The binding site on this Fis family transcriptional regulator from Lachnospiraceae poses a problem of mixed chemistry. Its loops place tyrosines and aliphatic side chains among positively charged residues and exposed backbone groups, so a binder must cover nonpolar surface without leaving polar atoms stranded. All structures and binding effects described here are computed, and none is measured.

Target sequence: MKGKHHIIVETKKIKYEFDVKRNITVIRGDSATGKTTLIELLSQYARFSERTGIRVDSDVPCLVYADGLVSWQESLSATKDSIVFIDEDFDFIKTKEFASVIKGSSNYYVLITRDYLKNLPYSINEVYGIRNSGRFNYPQQIYNEFYPLYAKRYY

Starting minibinder, 69 residues: SEEFYDFAFENREEFIKFLKERYGEKLSKQGKEDMEFILLQLKENEDKEYFKESVEFLMDLIKKEVLLR

Backbone model:
Amino acid sequence: MKGKHHIIVETKKIKYEFDVKRNITVIRGDSATGKTTLIELLSQYARFSERTGIRVDSDVPCLVYADGLVSWQESLSATKDSIVFIDEDFDFIKTKEFASVIKGSSNYYVLITRDYLKNLPYSINEVYGIRNSGRFNYPQQIYNEFYPLYAKRYY
Amino acid sequence: SEEFYDFAFENREEFIKFLKERYGEKLSKQGKEDMEFILLQLKENEDKEYFKESVEFLMDLIKKEVLLR
Repeated sequence: MKGKHHIIVETKKIKYEFDVKRNITVIRGDSATGKTTLIELLSQYARFSERTGIRVDSDVPCLVYADGLVSWQESLSATKDSIVFIDEDFDFIKTKEFASVIKGSSNYYVLITRDYLKNLPYSINEVYGIRNSGRFNYPQQIYNEFYPLYAKRYY
Repeated sequence: SEEFYDFAFENREEFIKFLKERYGEKLSKQGKEDMEFILLQLKENEDKEYFKESVEFLMDLIKKEVLLR
């Protein structure tokens, strides 16, 4: 999978709007960032789709990793051309084995963790927090965006 | 220059120690937290281009918080 993918995850009360443009994206930050809510919305959408009142606008599938009957290796190997969200509860994202699996993968991975992820070759420019954008739909809908935590600045 | 980043990449332990000792205590609370995270990436990142990106961020941080203040 290549290119930039624009993602909207939206309910009547909250909207996330962001881009995923590299095979590894890291979401980092404090508990006030709303990252847990994003994962919950995507999980509910994956199970119940149109019945949830959740809108997911993406040109590729957005999947949330969850443990199942097969190993994480088998699960990820069976997944192709998708954006896979994995939160920090899953310690395998820290391993060299995971680094090897994603090297051959067609998926983009969004990893939600405070961990440094020392085994993964990712760009510091693809490490984000989630913030309120300061924009609101009327009536008040919380509007969240990804912001680069460590973006370099040239002046 | 490219030679600077090559030197830093090949001598990263000494480079990290130098930056932390010279600038570490002069940063804001947020700047210290950012430096700590970036120094971990510098230490372990085998991708030279990503290493260079992290050094650029760190030098910009130091410039803004220490050298221009």

The binder faces the site with helices 3 and 4. Each mutant is made from and compared with the current lead, initially the starting design.

## Mutant 1: D60E

Binder D60, on helix 4, rests against target R153. Lengthening it to glutamate leaves predicted affinity about the same. E60 cannot be placed reliably, so contacts offer no explanation, and the mutation is not kept.

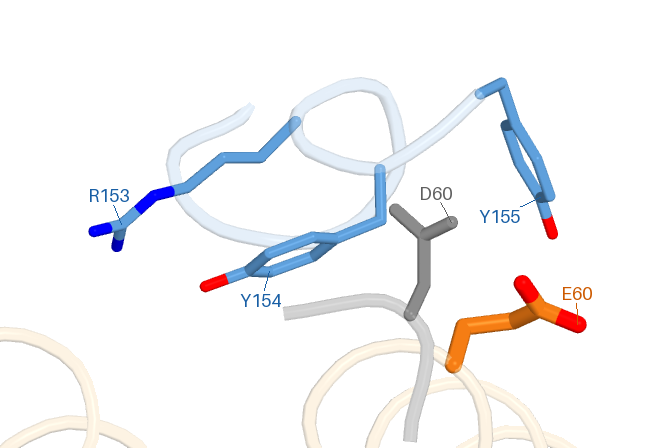
D60E near target R153, Y154 and Y155, with the old side chain gray, the new one orange and target residues blue. Throughout, dashed lines are the polar contacts of just the one model drawn; the text follows the consensus of the predictions, so the two can differ.

## Mutant 2: E44Y

On helix 3, binder E44 lies against target K118. A tyrosine here is predicted to boost binding greatly, and this mutant becomes the current lead. Y44 retains the K118 contact and also reaches target Y116. The ring probably covers the neighboring aromatic surface and the lysine's hydrocarbon stem better than glutamate does. Shifts elsewhere, including a salt bridge from binder D34 to target R153, may contribute.

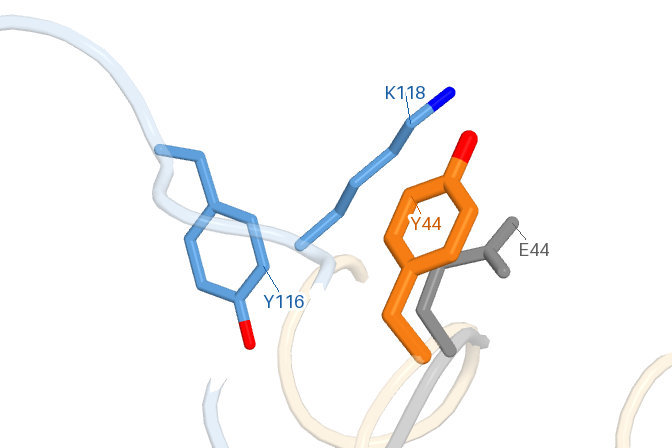
E44Y with target Y116 and K118.

## Mutant 3: I38A

Binder I38, on helix 3, contacts target I124 and Y150. With alanine, predicted affinity is higher, and the current lead now carries I38A/E44Y. A38 only grazes I124, but binder F37 now meets that residue, and the backbone of binder L40 hydrogen-bonds to target Y116. Target R22 trades a hydrogen bond with binder Y50 for a salt bridge with binder E53. Removing bulk may let the neighboring residues seat better.

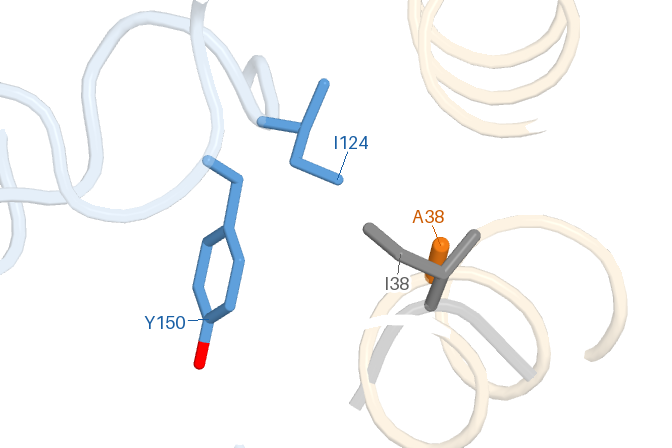
I38A with target I124 and Y150.

## Mutant 4: S54N

Binder S54, on helix 4, makes only glancing contact with target I124. Predicted binding is much weaker with asparagine. N54 presses against I124 and hydrogen-bonds to the backbone of target Y122 and I124. However, target Y116 loses its hydrogen bond with binder L40 and its contact with binder Y44, while binder F37 leaves target V127. The larger side chain seems to gain local contacts at the expense of helix 3.

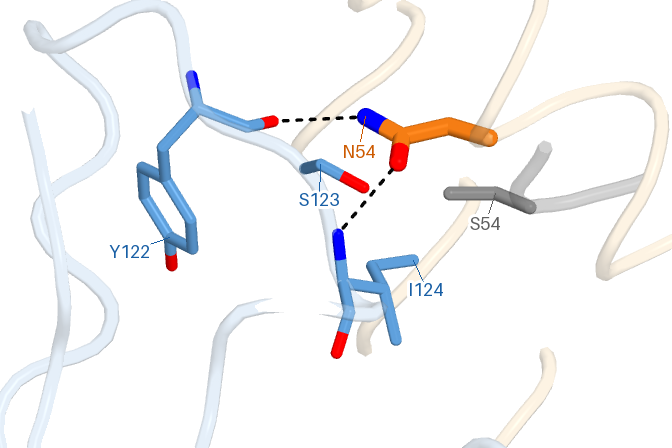
S54N with target Y122, S123 and I124.

## Mutant 5: Y50F

The ring of binder Y50, on helix 4, lies along target P121, Y122 and S123. Removing its hydroxyl is computed to be roughly neutral, and the current lead keeps tyrosine. F50 touches the same residues, suggesting that the hydroxyl adds little.

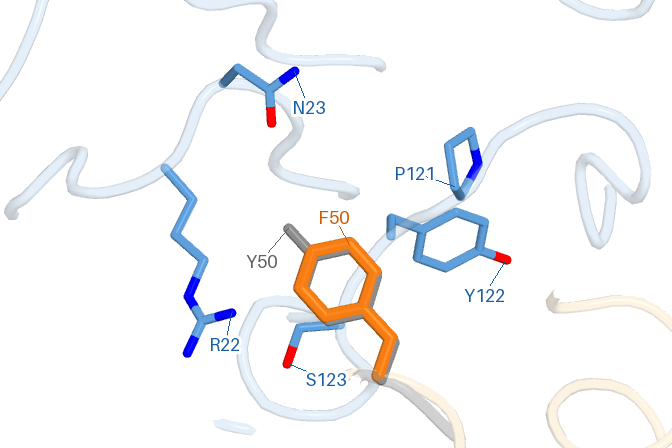
Y50F with target R22, N23, P121, Y122 and S123.

## Mutant 6: D60E

In the current lead, binder D60 sits against target K152. Glutamate in this background leaves predicted binding essentially unchanged and is not adopted. E60 merely brushes target Y154, so the extra length apparently finds no useful partner.

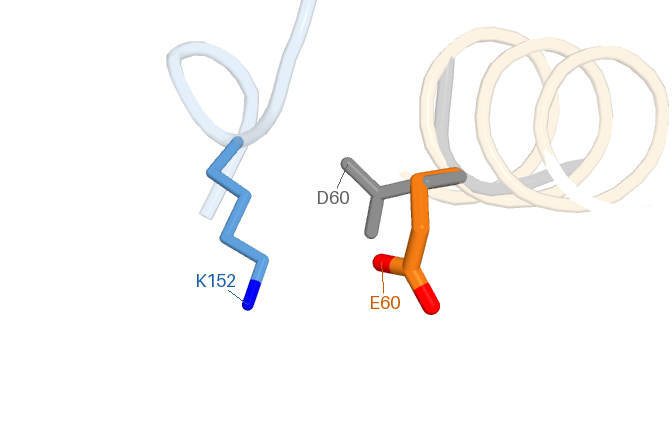
D60E with target K152.

## Mutant 7: E56W

Binder E56, on helix 4, lightly touches target Y154 in the current lead. Predicted affinity is similar with tryptophan, and glutamate stays. W56 forms no persistent target contact, consistent with a position at the edge of the interface.

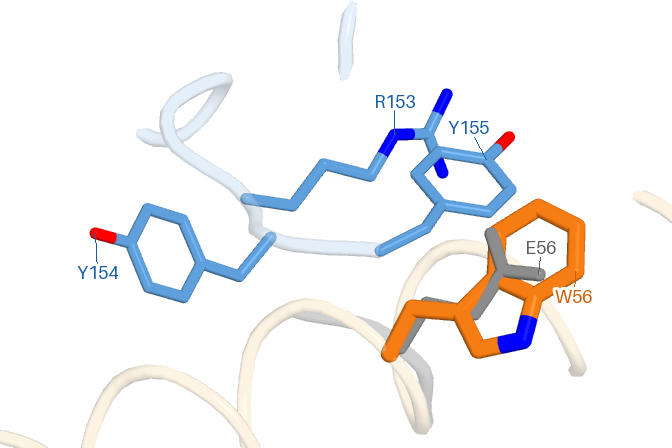
E56W near target R153, Y154 and Y155.

## Mutant 8: Q41L

Binder Q41, on helix 3, fits against target Y116 and I124. Leucine is predicted to diminish binding. L41 keeps I124 but exchanges Y116 for target Y122, and Y116 also loses its links to binder L40 and Y44. A branched nonpolar side chain may be a poor support for the arrangement around Y116.

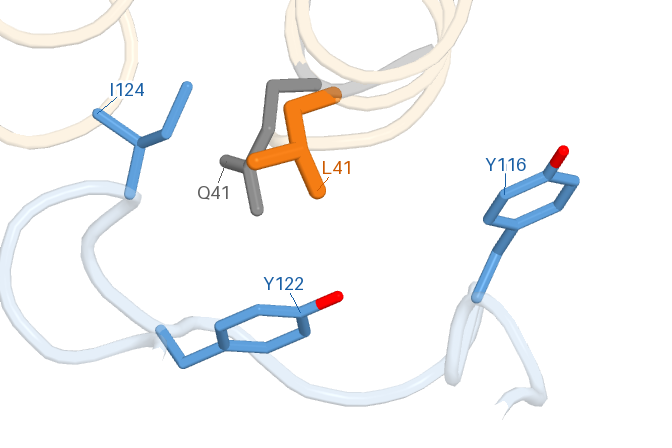
Q41L with target Y116, Y122 and I124.

## Mutant 9: F37V

From helix 3, binder F37 contacts target R28, Y116, I124, V127 and Y150. Predicted affinity is far lower with valine. V37 reaches only Y116 and Y150, and binder Y44 parts from Y116. Valine is probably too small to fill the space the ring occupies, and a new hydrogen bond from binder Q41 to target Y122 does not make up the loss.

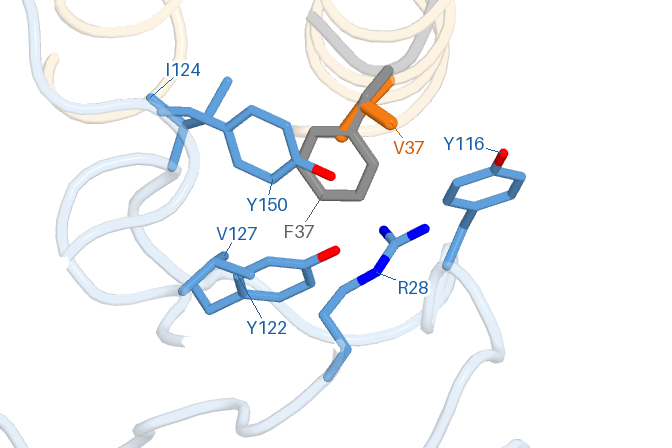
F37V with target R28, Y116, Y122, I124, V127 and Y150.

## Mutant 10: S54L

Leucine replaces binder S54, the small residue that skims target I124. The mutation is computed to be strongly unfavorable. The mutant has no dependable bound structure, so its contacts are unknown, although crowding is plausible.

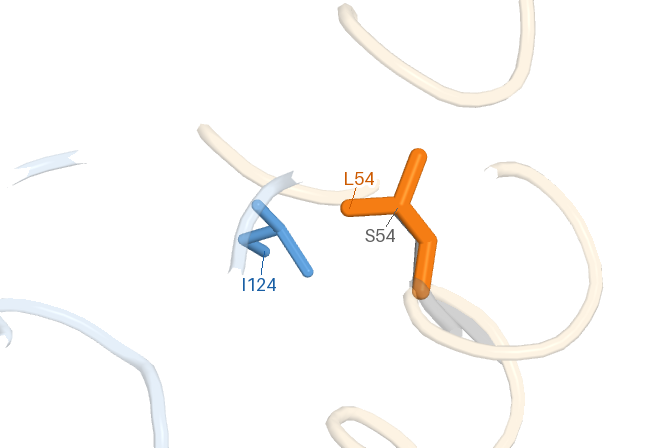
S54L laid onto the current lead's pose, with target I124.

## Mutant 11: S54M

Methionine offers a flexible, unbranched alternative to binder S54 beside target I124. Predicted binding is much weaker. The placement of M54 is uncertain, but the similar outcomes of asparagine, leucine and methionine suggest that this position has little room, whatever the polarity.

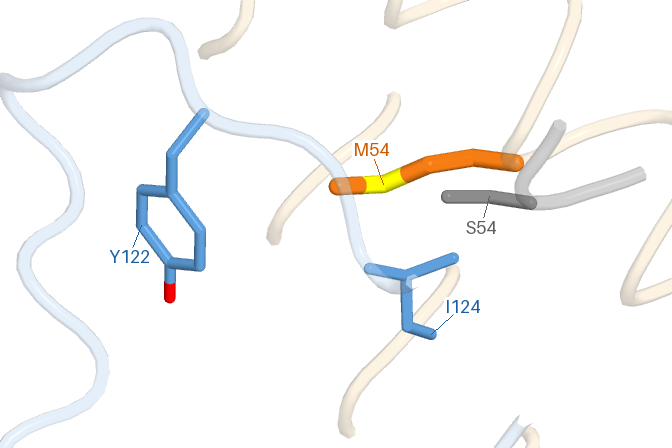
S54M with target Y122 and I124.

## Mutant 12: Q41V

Valine shortens binder Q41, which contacts target Y116 and I124, and removes its amide. Predicted affinity is lower. V41 rests on target Y122 instead, and Y116 again loses the hydrogen bond from binder L40 and the contact with binder Y44. New interactions, between binder N45 and target P121 and between binder Y50 and target N23, apparently do not compensate.

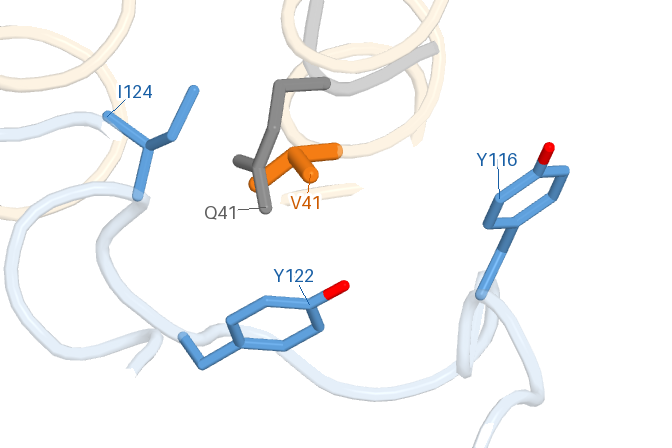
Q41V with target Y116, Y122 and I124.

## Mutant 13: F57K

Binder F57, on helix 4, covers target I124 and Y150. Lysine is predicted to diminish binding sharply. K57 makes only marginal contact with target I124 and A151. The likely cost is lost aromatic packing, perhaps compounded by bringing a positive charge to an already basic site.

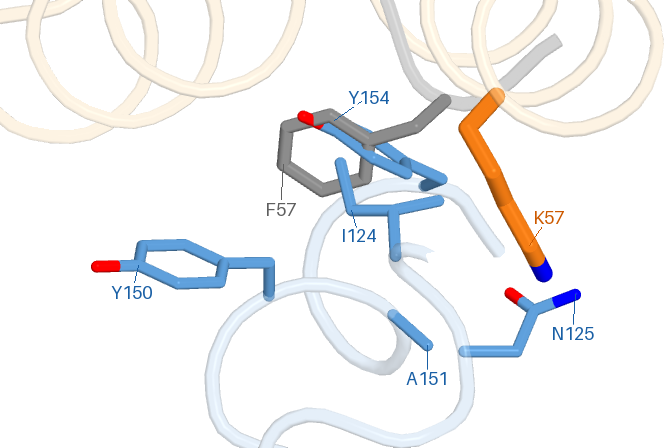
F57K with target I124, N125, Y150, A151 and Y154.

## Mutant 14: Q41N

Asparagine preserves the amide of binder Q41, the neighbor of target Y116 and I124, on a shorter chain. The change is computed to be unfavorable. N41 still touches Y116 and hydrogen-bonds to the backbone of target Y122, but no longer reaches I124. As with leucine and valine, the hydrogen bond from binder L40 to Y116 disappears, suggesting that glutamine's length and shape matter beyond its polarity.

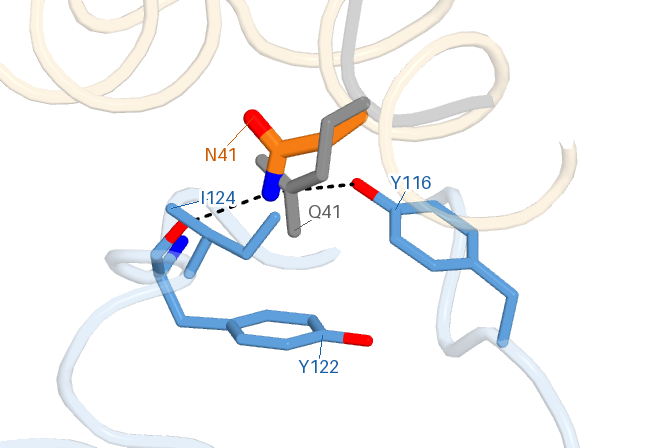
Q41N with target Y116, Y122 and I124.

## Mutant 15: A38F

Binder A38 scarcely reaches target I124. With phenylalanine in its place, predicted binding is weaker. F38 contacts target I124, Y150 and Y154, yet binder F37 loses I124 and binder E53 loses its salt bridge to target R22. Both interactions appear when isoleucine gives way to alanine, which supports the idea that bulk here interferes with the fit of other residues.

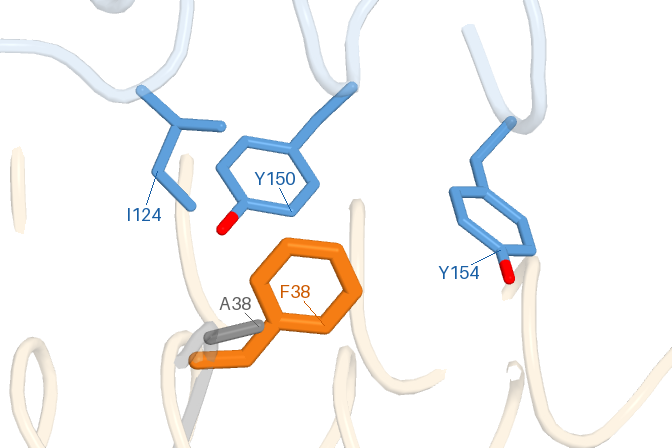
A38F with target I124, Y150 and Y154.

## Mutant 16: F37D

Aspartate puts a negative charge where binder F37 meets target R28, Y116, I124, V127 and Y150. Predicted affinity is far lower. D37 forms a salt bridge with R28 and hydrogen bonds with target Y122 and Y150, but it misses V127, and Y116 loses its hydrogen bond with binder L40 and its contact with binder Y44. The polar gains probably cannot repay the loss of the ring and the cost of stripping water from a carboxylate.

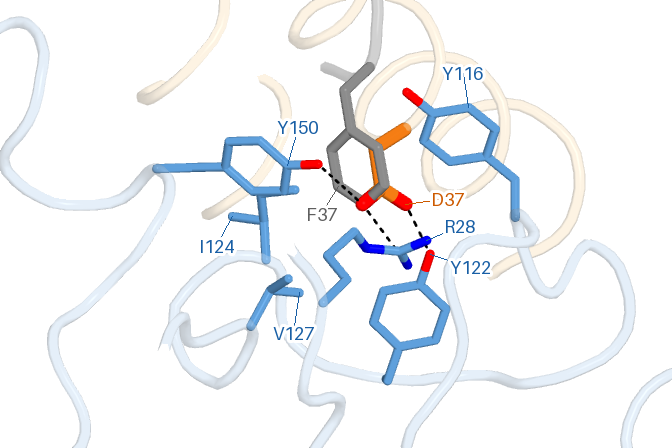
F37D with target R28, Y116, Y122, I124, V127 and Y150.

## Final design and target preferences

The best design overall is I38A/E44Y. Its predicted binding is much stronger than that of the starting design, and its interface is modelled with confidence.

Final sequence: SEEFYDFAFENREEFIKFLKERYGEKLSKQGKEDMEFALLQLKYNEDKEYFKESVEFLMDLIKKEVLLR

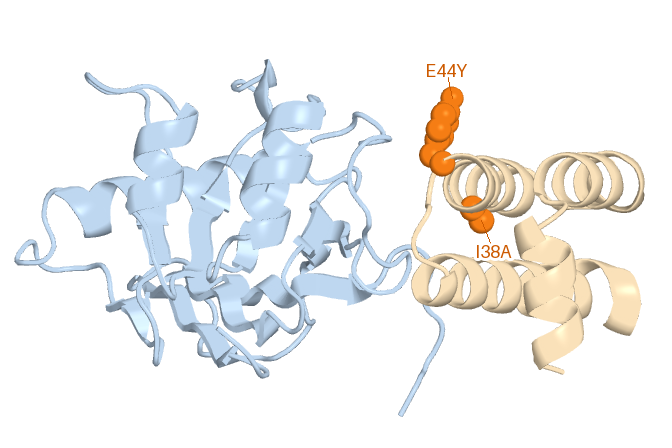
The final complex, with the target pale blue, the binder pale orange and the mutated binder side chains A38 and Y44 as orange spheres.

The predictions favor aromatic side chains at binder positions 37 and 57, covering target I124 and Y150, and tyrosine at 44, against target Y116 and K118. They prefer small residues nearby, alanine at 38 and serine at 54. Glutamine is favored at 41, where it accompanies the backbone hydrogen bond from binder L40 to target Y116. Either tyrosine or phenylalanine serves at 50, while the mutations tried at 56 and 60 make little difference.

The changes to avoid, by the same predictions, are adding bulk at 38 or 54, shortening or branching the side chain at 41, and trading the rings at 37 or 57 for small or charged residues. Extra hydrogen bonds and salt bridges are not expected to help when they come at the cost of packing around target Y116, I124 and Y150.